# Fitting a minibinder to an aromatic ring among charges

A protein surface that mixes exposed aromatic rings, charged side chains and loops makes competing demands on a binder. The rings offer nonpolar surface to cover, but covering the charges beside them costs hydration unless polar partners replace the water. A site on a bacterial carboxymuconolactone decarboxylase-like domain-containing protein posed this problem for a 93-residue minibinder. All structures and binding outcomes here were computed, not measured.

Target sequence: MNQPSARHERGEAIFKEVFGREPRPGSYPEFLEITVDHLFGEIWARPHLSVEERELVALTAVALARTDWELRGHIGAALNLGMSREKVVEVIIQLAYYGGWPVANNGLRVAQEVFAELDNASGKDADDDK

Starting binder: SEVEFVRRLLSALALALINGDPERAMEVAEKLRERFPGNEFADRIYDIAELVYDMYEEGEAVNEDGETADETLERAFDEHVAFLAEYEAQAAQ

Structure prediction before any mutation:
């Protein structure tokens, strides 16, 4: 059994910081390895952008791509990193001007769904939303 | 209220699926079974979540239907959206 590389351990740590959970097999094992080692262990570990700033980039990319499953995950990641719901919404509003109104409308719908799911799961009163 | 409790369960389910947490999804499905005995949605969600759990435990990249764990979870999420819409429509009557 090979010991995990320093890159791999760093990638797992950054993934956990971003998503609040361990990486899980969700596709091909080789691609999970690339995701952990290269994306998180190398790219997200580079200087000059904070982890939060890198999440803004990822959030923007998945909203523009209209990949709703990934968008739900990255909205959760943004909130886990301490971004306000208002900041998430502002990112998406700006995309109306860069990606078009359908991109923004879709992203806002998905964001509202995630916010409602979080509030409902916690048992929070709906009028406590920010 | 009953509606608020069911909404809380369905939201917990949605989050479990997004987060790749099949054990939590199975827990929620069991609670739905208790409230809705014989409900086909609750049965399907439990089976899908159990399948993903087994895939994680066995390290399988695809299930017998050729789906990855993520594809399987996304399909379950789509079914949850449909069920929630039907439940809310019926509760409004």

In the starting model, binder helix 1 lay along target E117, L118, N120 and A121. Binder I18 joined L73, E74 and F77 of helix 4 around target W69, while binder G20, Y56, A61, T68 and D70 met the target loop from R24 to Y28. Each round edited the working design, the best-ranked sequence up to that point. Edits came in pairs, so each outcome belonged to the pair.

## Round 1: R7N and A61L

With R7N and A61L, predicted affinity fell, and the starting sequence remained the working design. Binder R7 in helix 1 had only grazed target N120, while A61 in a binder loop had rested against target Y28. Leucine may have been too bulky there, but the variant had no reliable pose to confirm this.

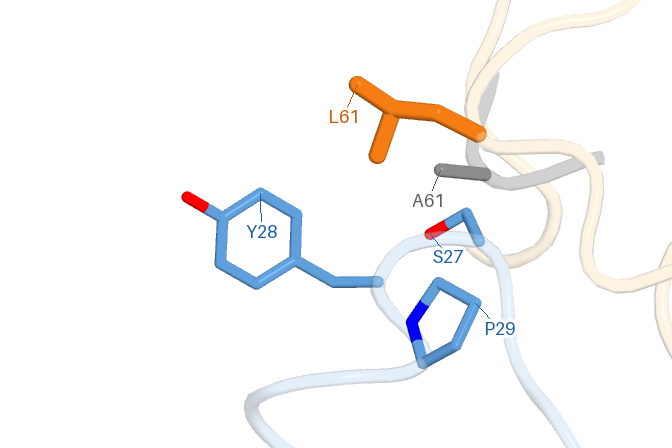
A61L near target S27, Y28 and P29, with the old side chain gray, the new one orange and target residues blue. Dashes in these pictures mark polar contacts in a single prediction; only those that persist from model to model count as bonds in the text.

## Round 2: L15H and D70R

The L15H and D70R variant ranked worse and was dropped. Binder L15 had packed against target E117 and L118, and binder D70 had shared a backbone-to-backbone hydrogen bond with target G26. The new complex was uncertain. Histidine plausibly suited the packing less well, whereas a charge reversal need not break a bond between backbones.

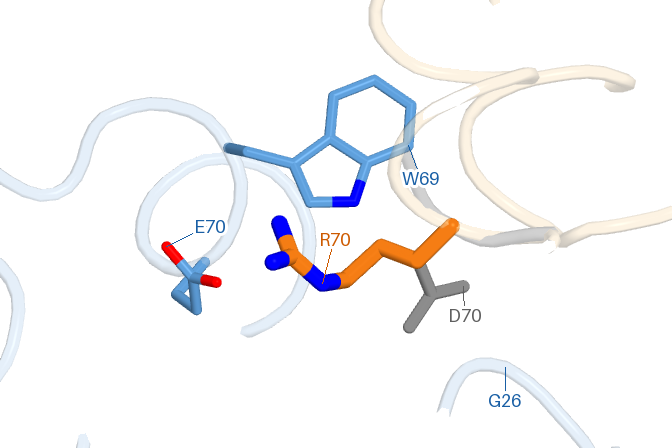
D70R near target G26, W69 and E70, with the variant laid onto the earlier pose.

## Round 3: R7E and I18M

Combining R7E with I18M lowered predicted affinity, so neither was kept. Binder I18 had reached from helix 1 to target W69 and R72. Flexible methionine may have filled that space less firmly, and glutamate at binder position 7 put negative charge near an acidic stretch of the target. Without a dependable pose, both explanations remained conjecture.

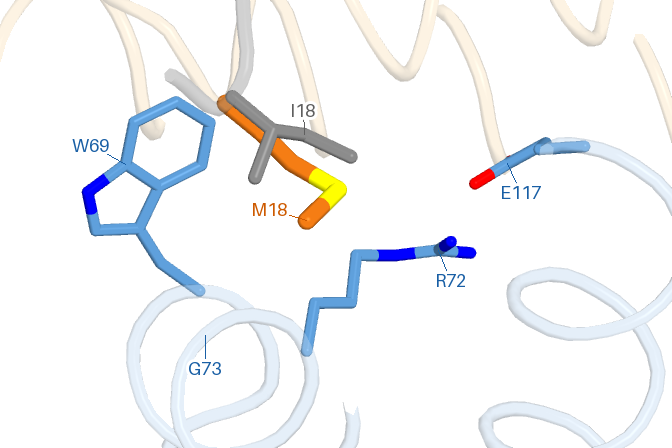
I18M beside target W69, R72, G73 and E117.

## Round 4: L15A and A69I

L15A and A69I gave a binder predicted to bind more weakly, leaving the working design unchanged. Alanine removed most of the side chain that had met target E117 and L118. Isoleucine added bulk where binder A69 had brushed target P25 and G26. No clear placement emerged, though a preference for leucine at position 15 would fit this round and round 2.

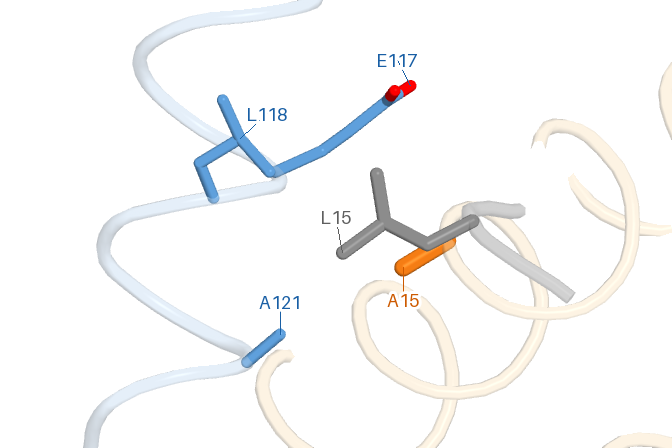
L15A beside target E117, L118 and A121.

## Round 5: E74L and H80Y

The helix 4 edits E74L and H80Y ranked worse and were discarded. Binder E74 had lain against target W69, and binder H80 had lightly touched target E117. Leucine might seem a natural partner for tryptophan, but glutamate can also pack through its methylene groups while keeping its tip in water. The variant could not be placed reliably, leaving the cause open.

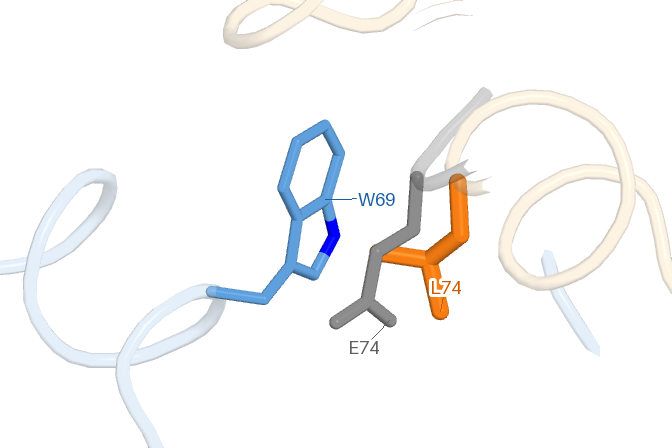
E74L beside target W69, with the variant superimposed on the earlier pose.

## Round 6: L17H and H80E

Predicted affinity fell with L17H and H80E, and the starting design stayed in place. Binder L17 had made glancing contact with target W69, as had binder H80 with target E117. The new glutamate might have repelled E117, or histidine might have disturbed nonpolar packing around helix 1. The pose was too uncertain to tell.

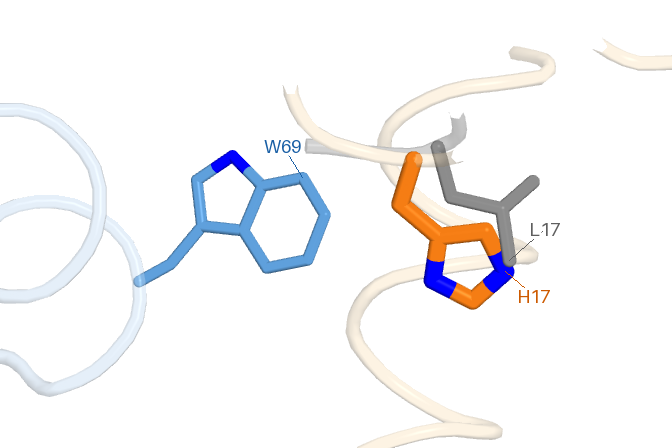
L17H next to target W69.

## Round 7: F5R and F77Y

With F5R and F77Y, predicted affinity rose sharply, and this became the working design. In helix 4, binder Y77 retained phenylalanine's packing against target W69 and R72 and added a hydrogen bond to R72. Binder R5 just reached target D125, where F5 had lacked any steady contact. Elsewhere, binder R7 settled against target N120, and binder D70 stopped packing against target G26.

Tyrosine offered a plausible explanation, with a ring for the tryptophan and a hydroxyl for the arginine, but its effect was not separated from that of F5R.

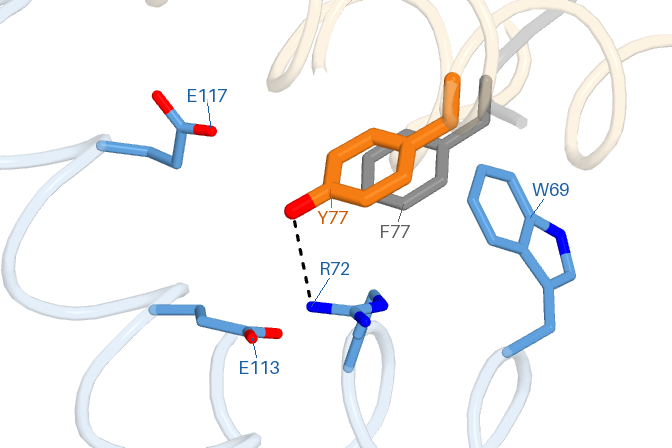
F77Y among target W69, R72, E113 and E117.

## Round 8: R8N and E74L

R8N with E74L ranked far worse and was rejected. From helix 1, binder R8 had packed against target A121 and G123, hydrogen-bonded to the G123 backbone and formed a salt bridge with D125. Asparagine lacked both the reach and the charge. E74L also altered a contact with target W69 again, and with no trustworthy pose the loss could not be apportioned.

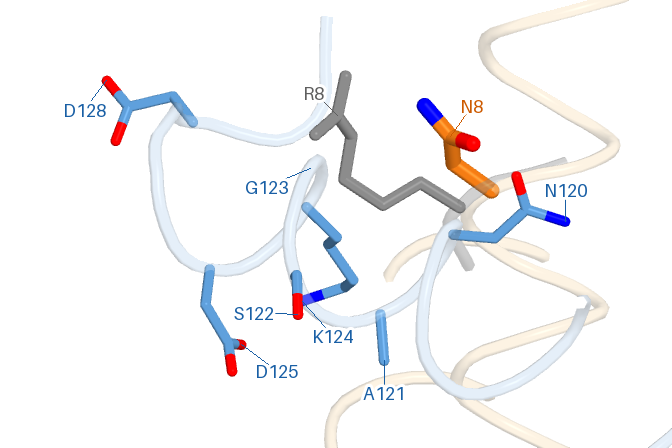
R8N beside target N120 through D125 and D128.

## Round 9: A14G and I18V

The A14G and I18V variant was predicted to bind more weakly and was set aside. Each edit removed one carbon from helix 1. Binder V18 still met target W69 and R72, but G14 kept little of alanine's contact with target E117. Thinner packing and glycine's low helix propensity could both have contributed.

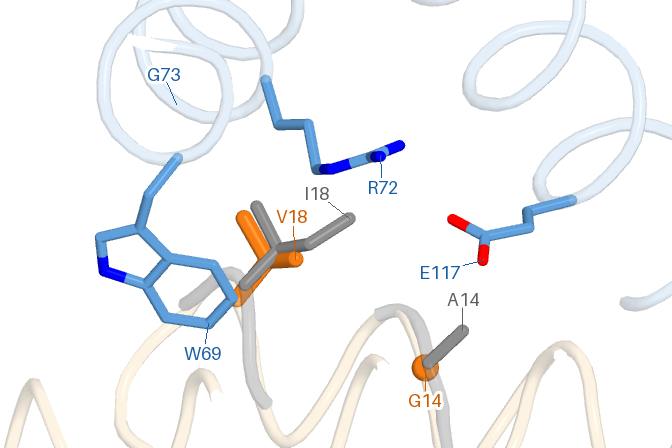
I18V and A14G with target W69, R72, G73 and E117.

## Round 10: R8S and E74S

R8S and E74S reduced predicted affinity and were not carried forward. Binder S8 hydrogen-bonded to the backbone of target N120 but gave up arginine's contacts with A121, G123 and D125. Binder S74 still touched target W69, while binder G20 lost its backbone hydrogen bond to target R24. Serine's short-range bond apparently did not make up for these losses.

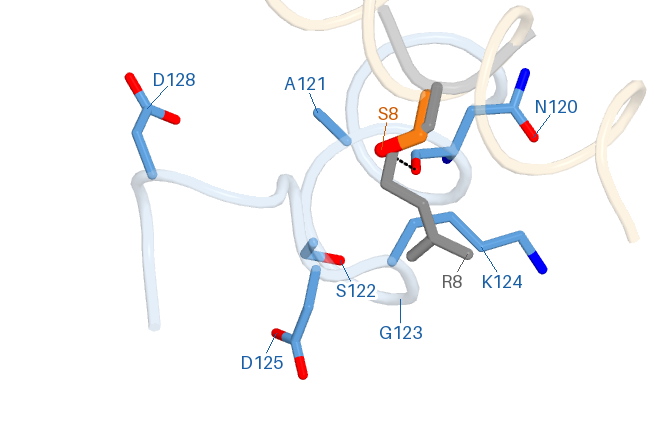
R8S near target N120 through D125 and D128.

## Round 11: G20D and Y56F

G20D and Y56F ranked better, and both entered the working design. In the loop after helix 1, binder G20 had offered a backbone hydrogen bond to target R24. D20 instead packed against target R21 and R24 and made a salt bridge with R21. In helix 3, binder F56 preserved tyrosine's packing against target R24 and P25. Charge pairing seemed the likelier source of the gain, although removing the hydroxyl may also have mattered.

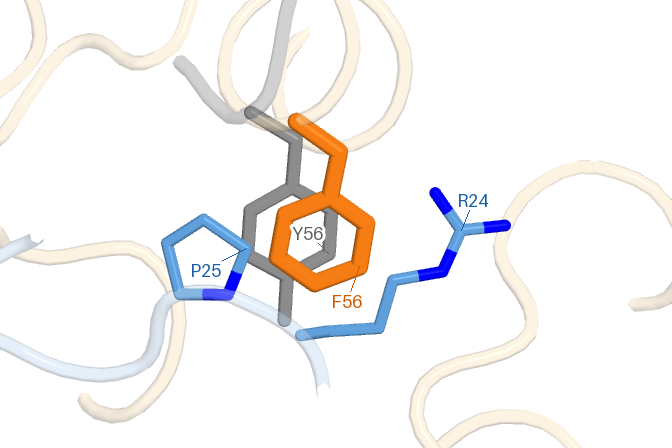
Y56F against target R24 and P25.

## Round 12: R5W and A61D

Predicted affinity fell steeply with R5W and A61D, so the round 11 design was retained. Binder R5 had no consistent target contact in that design, whereas binder A61 had sat against target Y28. Aspartate may have been costly to desolvate beside that ring. No credible pose was available, but a need for a small, nonpolar residue would also fit round 1.

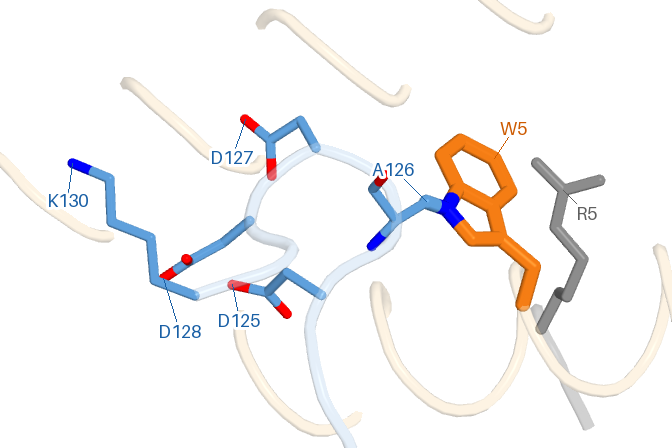
R5W near target D125, A126, D127, D128 and K130.

## Round 13: R5W and A12K

R5W paired with A12K was predicted to bind more tightly and became the working design. Binder W5 only skimmed target D127 and D128. Further along helix 1, binder A12 had scarcely reached target A121, but K12 packed against it and formed a salt bridge with target D125.

That bridge was a plausible source of the gain. The opposite results of rounds 12 and 13 showed that the accompanying edit mattered, without establishing whether tryptophan itself helped.

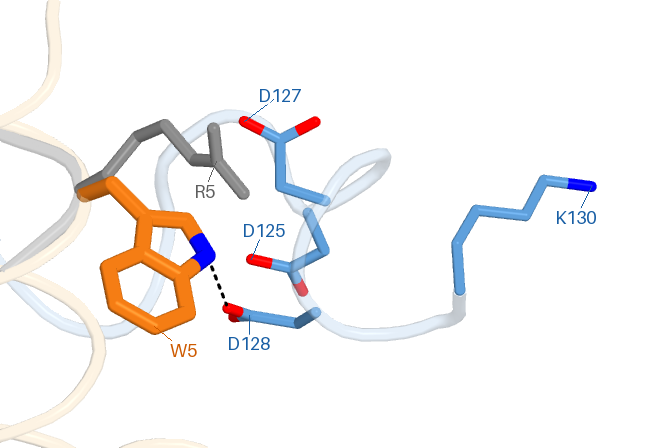
R5W alongside target D125, D127, D128 and K130.

## Round 14: R8P and E74G

The R8P and E74G variant ranked far worse and was dropped. Binder P8 still met target G123 and K124 but lost arginine's packing against A121 and its hydrogen bond to the K124 backbone. Binder G74 hardly reached target W69.

Binder L17 also left W69, and hydrogen bonds from binder S11 to target N120 and binder Y77 to target E117 disappeared. New contacts, including a salt bridge from binder K31 to target D127, did not compensate. Proline and glycine both tend to destabilize helices, which may explain such widespread changes.

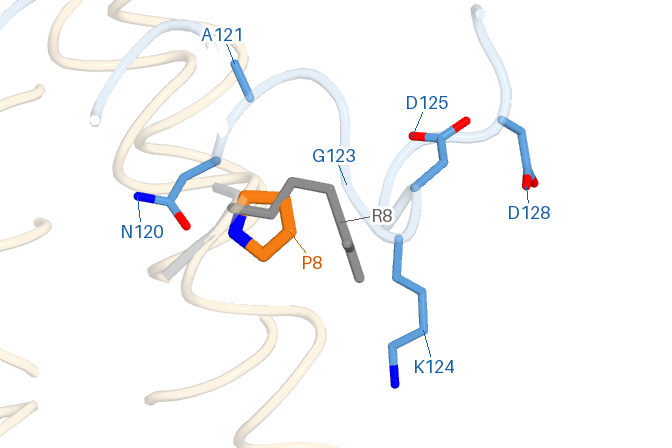
R8P with target N120, A121, G123, K124, D125 and D128.

## Round 15: R7A and I18R

R7A and I18R lowered predicted affinity, and the working design stood. Binder A7 kept only a faint contact with target N120. Binder R18 maintained packing against target W69 and R72, reached V114 and formed a salt bridge with E117.

Contacts also appeared along target G26 to Y28, but binder S11 lost its hydrogen bond to target E117, binder L15 its packing there, and binder L17 its packing against target W69. The new bridge may have come at the expense of a better overall fit.

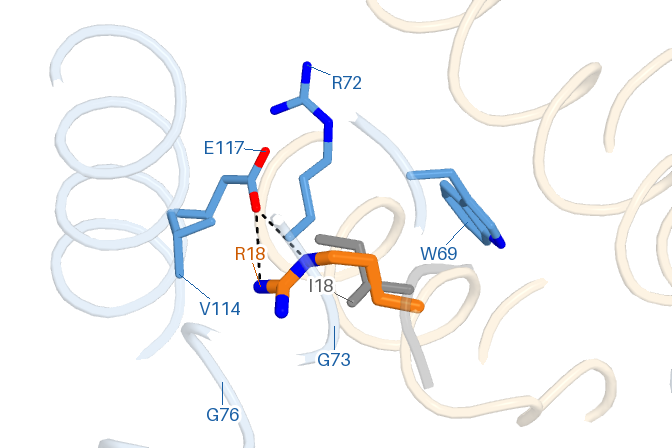
I18R among target W69, R72, G73, G76, V114 and E117.

## Round 16: R7I and I18V

With R7I and I18V, the binder was predicted to bind far more weakly, and neither edit was adopted. Binder R7 had lain against target N120, and binder I18 against target W69 and R72. This variant had no convincing pose. Because valine had preserved its contacts in round 9, suspicion fell on R7I or the combination, although the working design had also changed since then.

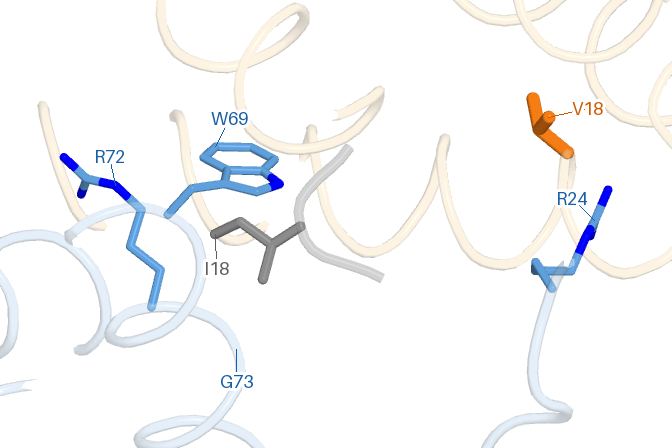
I18V near target R24, W69, R72 and G73, with the variant overlaid on the earlier pose.

## What the predictions favored

The best design overall came from round 13 and ranked far better than the start. It carried F5W, A12K, G20D, Y56F and F77Y, and its interface was modelled with confidence.

Final binder: SEVEWVRRLLSKLALALINDDPERAMEVAEKLRERFPGNEFADRIYDIAELVYDMFEEGEAVNEDGETADETLERAYDEHVAFLAEYEAQAAQ

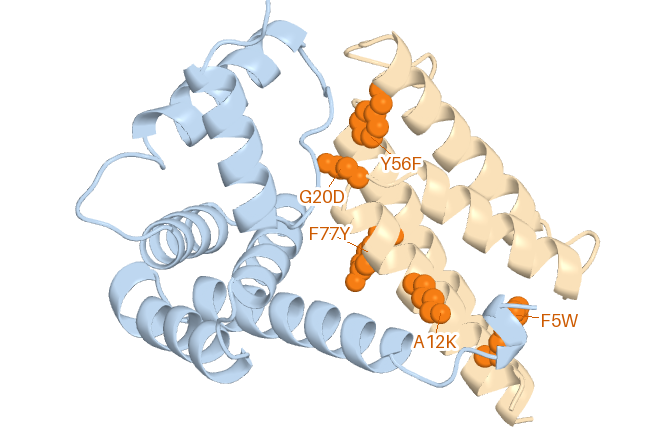
The final complex, with the target pale blue, the binder pale orange and side chains that differ from the start as orange spheres.

Around target W69 and R72, the predictions favored nonpolar packing with a polar edge. Binder I18 and Y77 met both residues, and L17, L73 and E74 helped cover the tryptophan. Tyrosine at position 77 also hydrogen-bonded to target R72 and E117.

Along target E117 to D125, they favored a close-fitting helix with long, basic side chains. Binder A14 and L15 supplied packing, S11 hydrogen-bonded to target E117 and N120, and R7, R8 and K12 reached target N120, the K124 backbone and D125, respectively. At the target's R21 to Y28 loop, the preferred charge was reversed: binder D20 and E23 paired with target R21 and R24, supported by an aromatic ring at binder position 56 and a small alanine at 61.

With the caution that every edit was tested in a pair, the predictions argued against proline or glycine in the contacting helices, against bulk or charge at binder position 61, and against the replacements tried for binder R7, R8, L15, I18 and E74. They favored new hydrogen bonds and salt bridges when the surrounding packing stayed largely intact.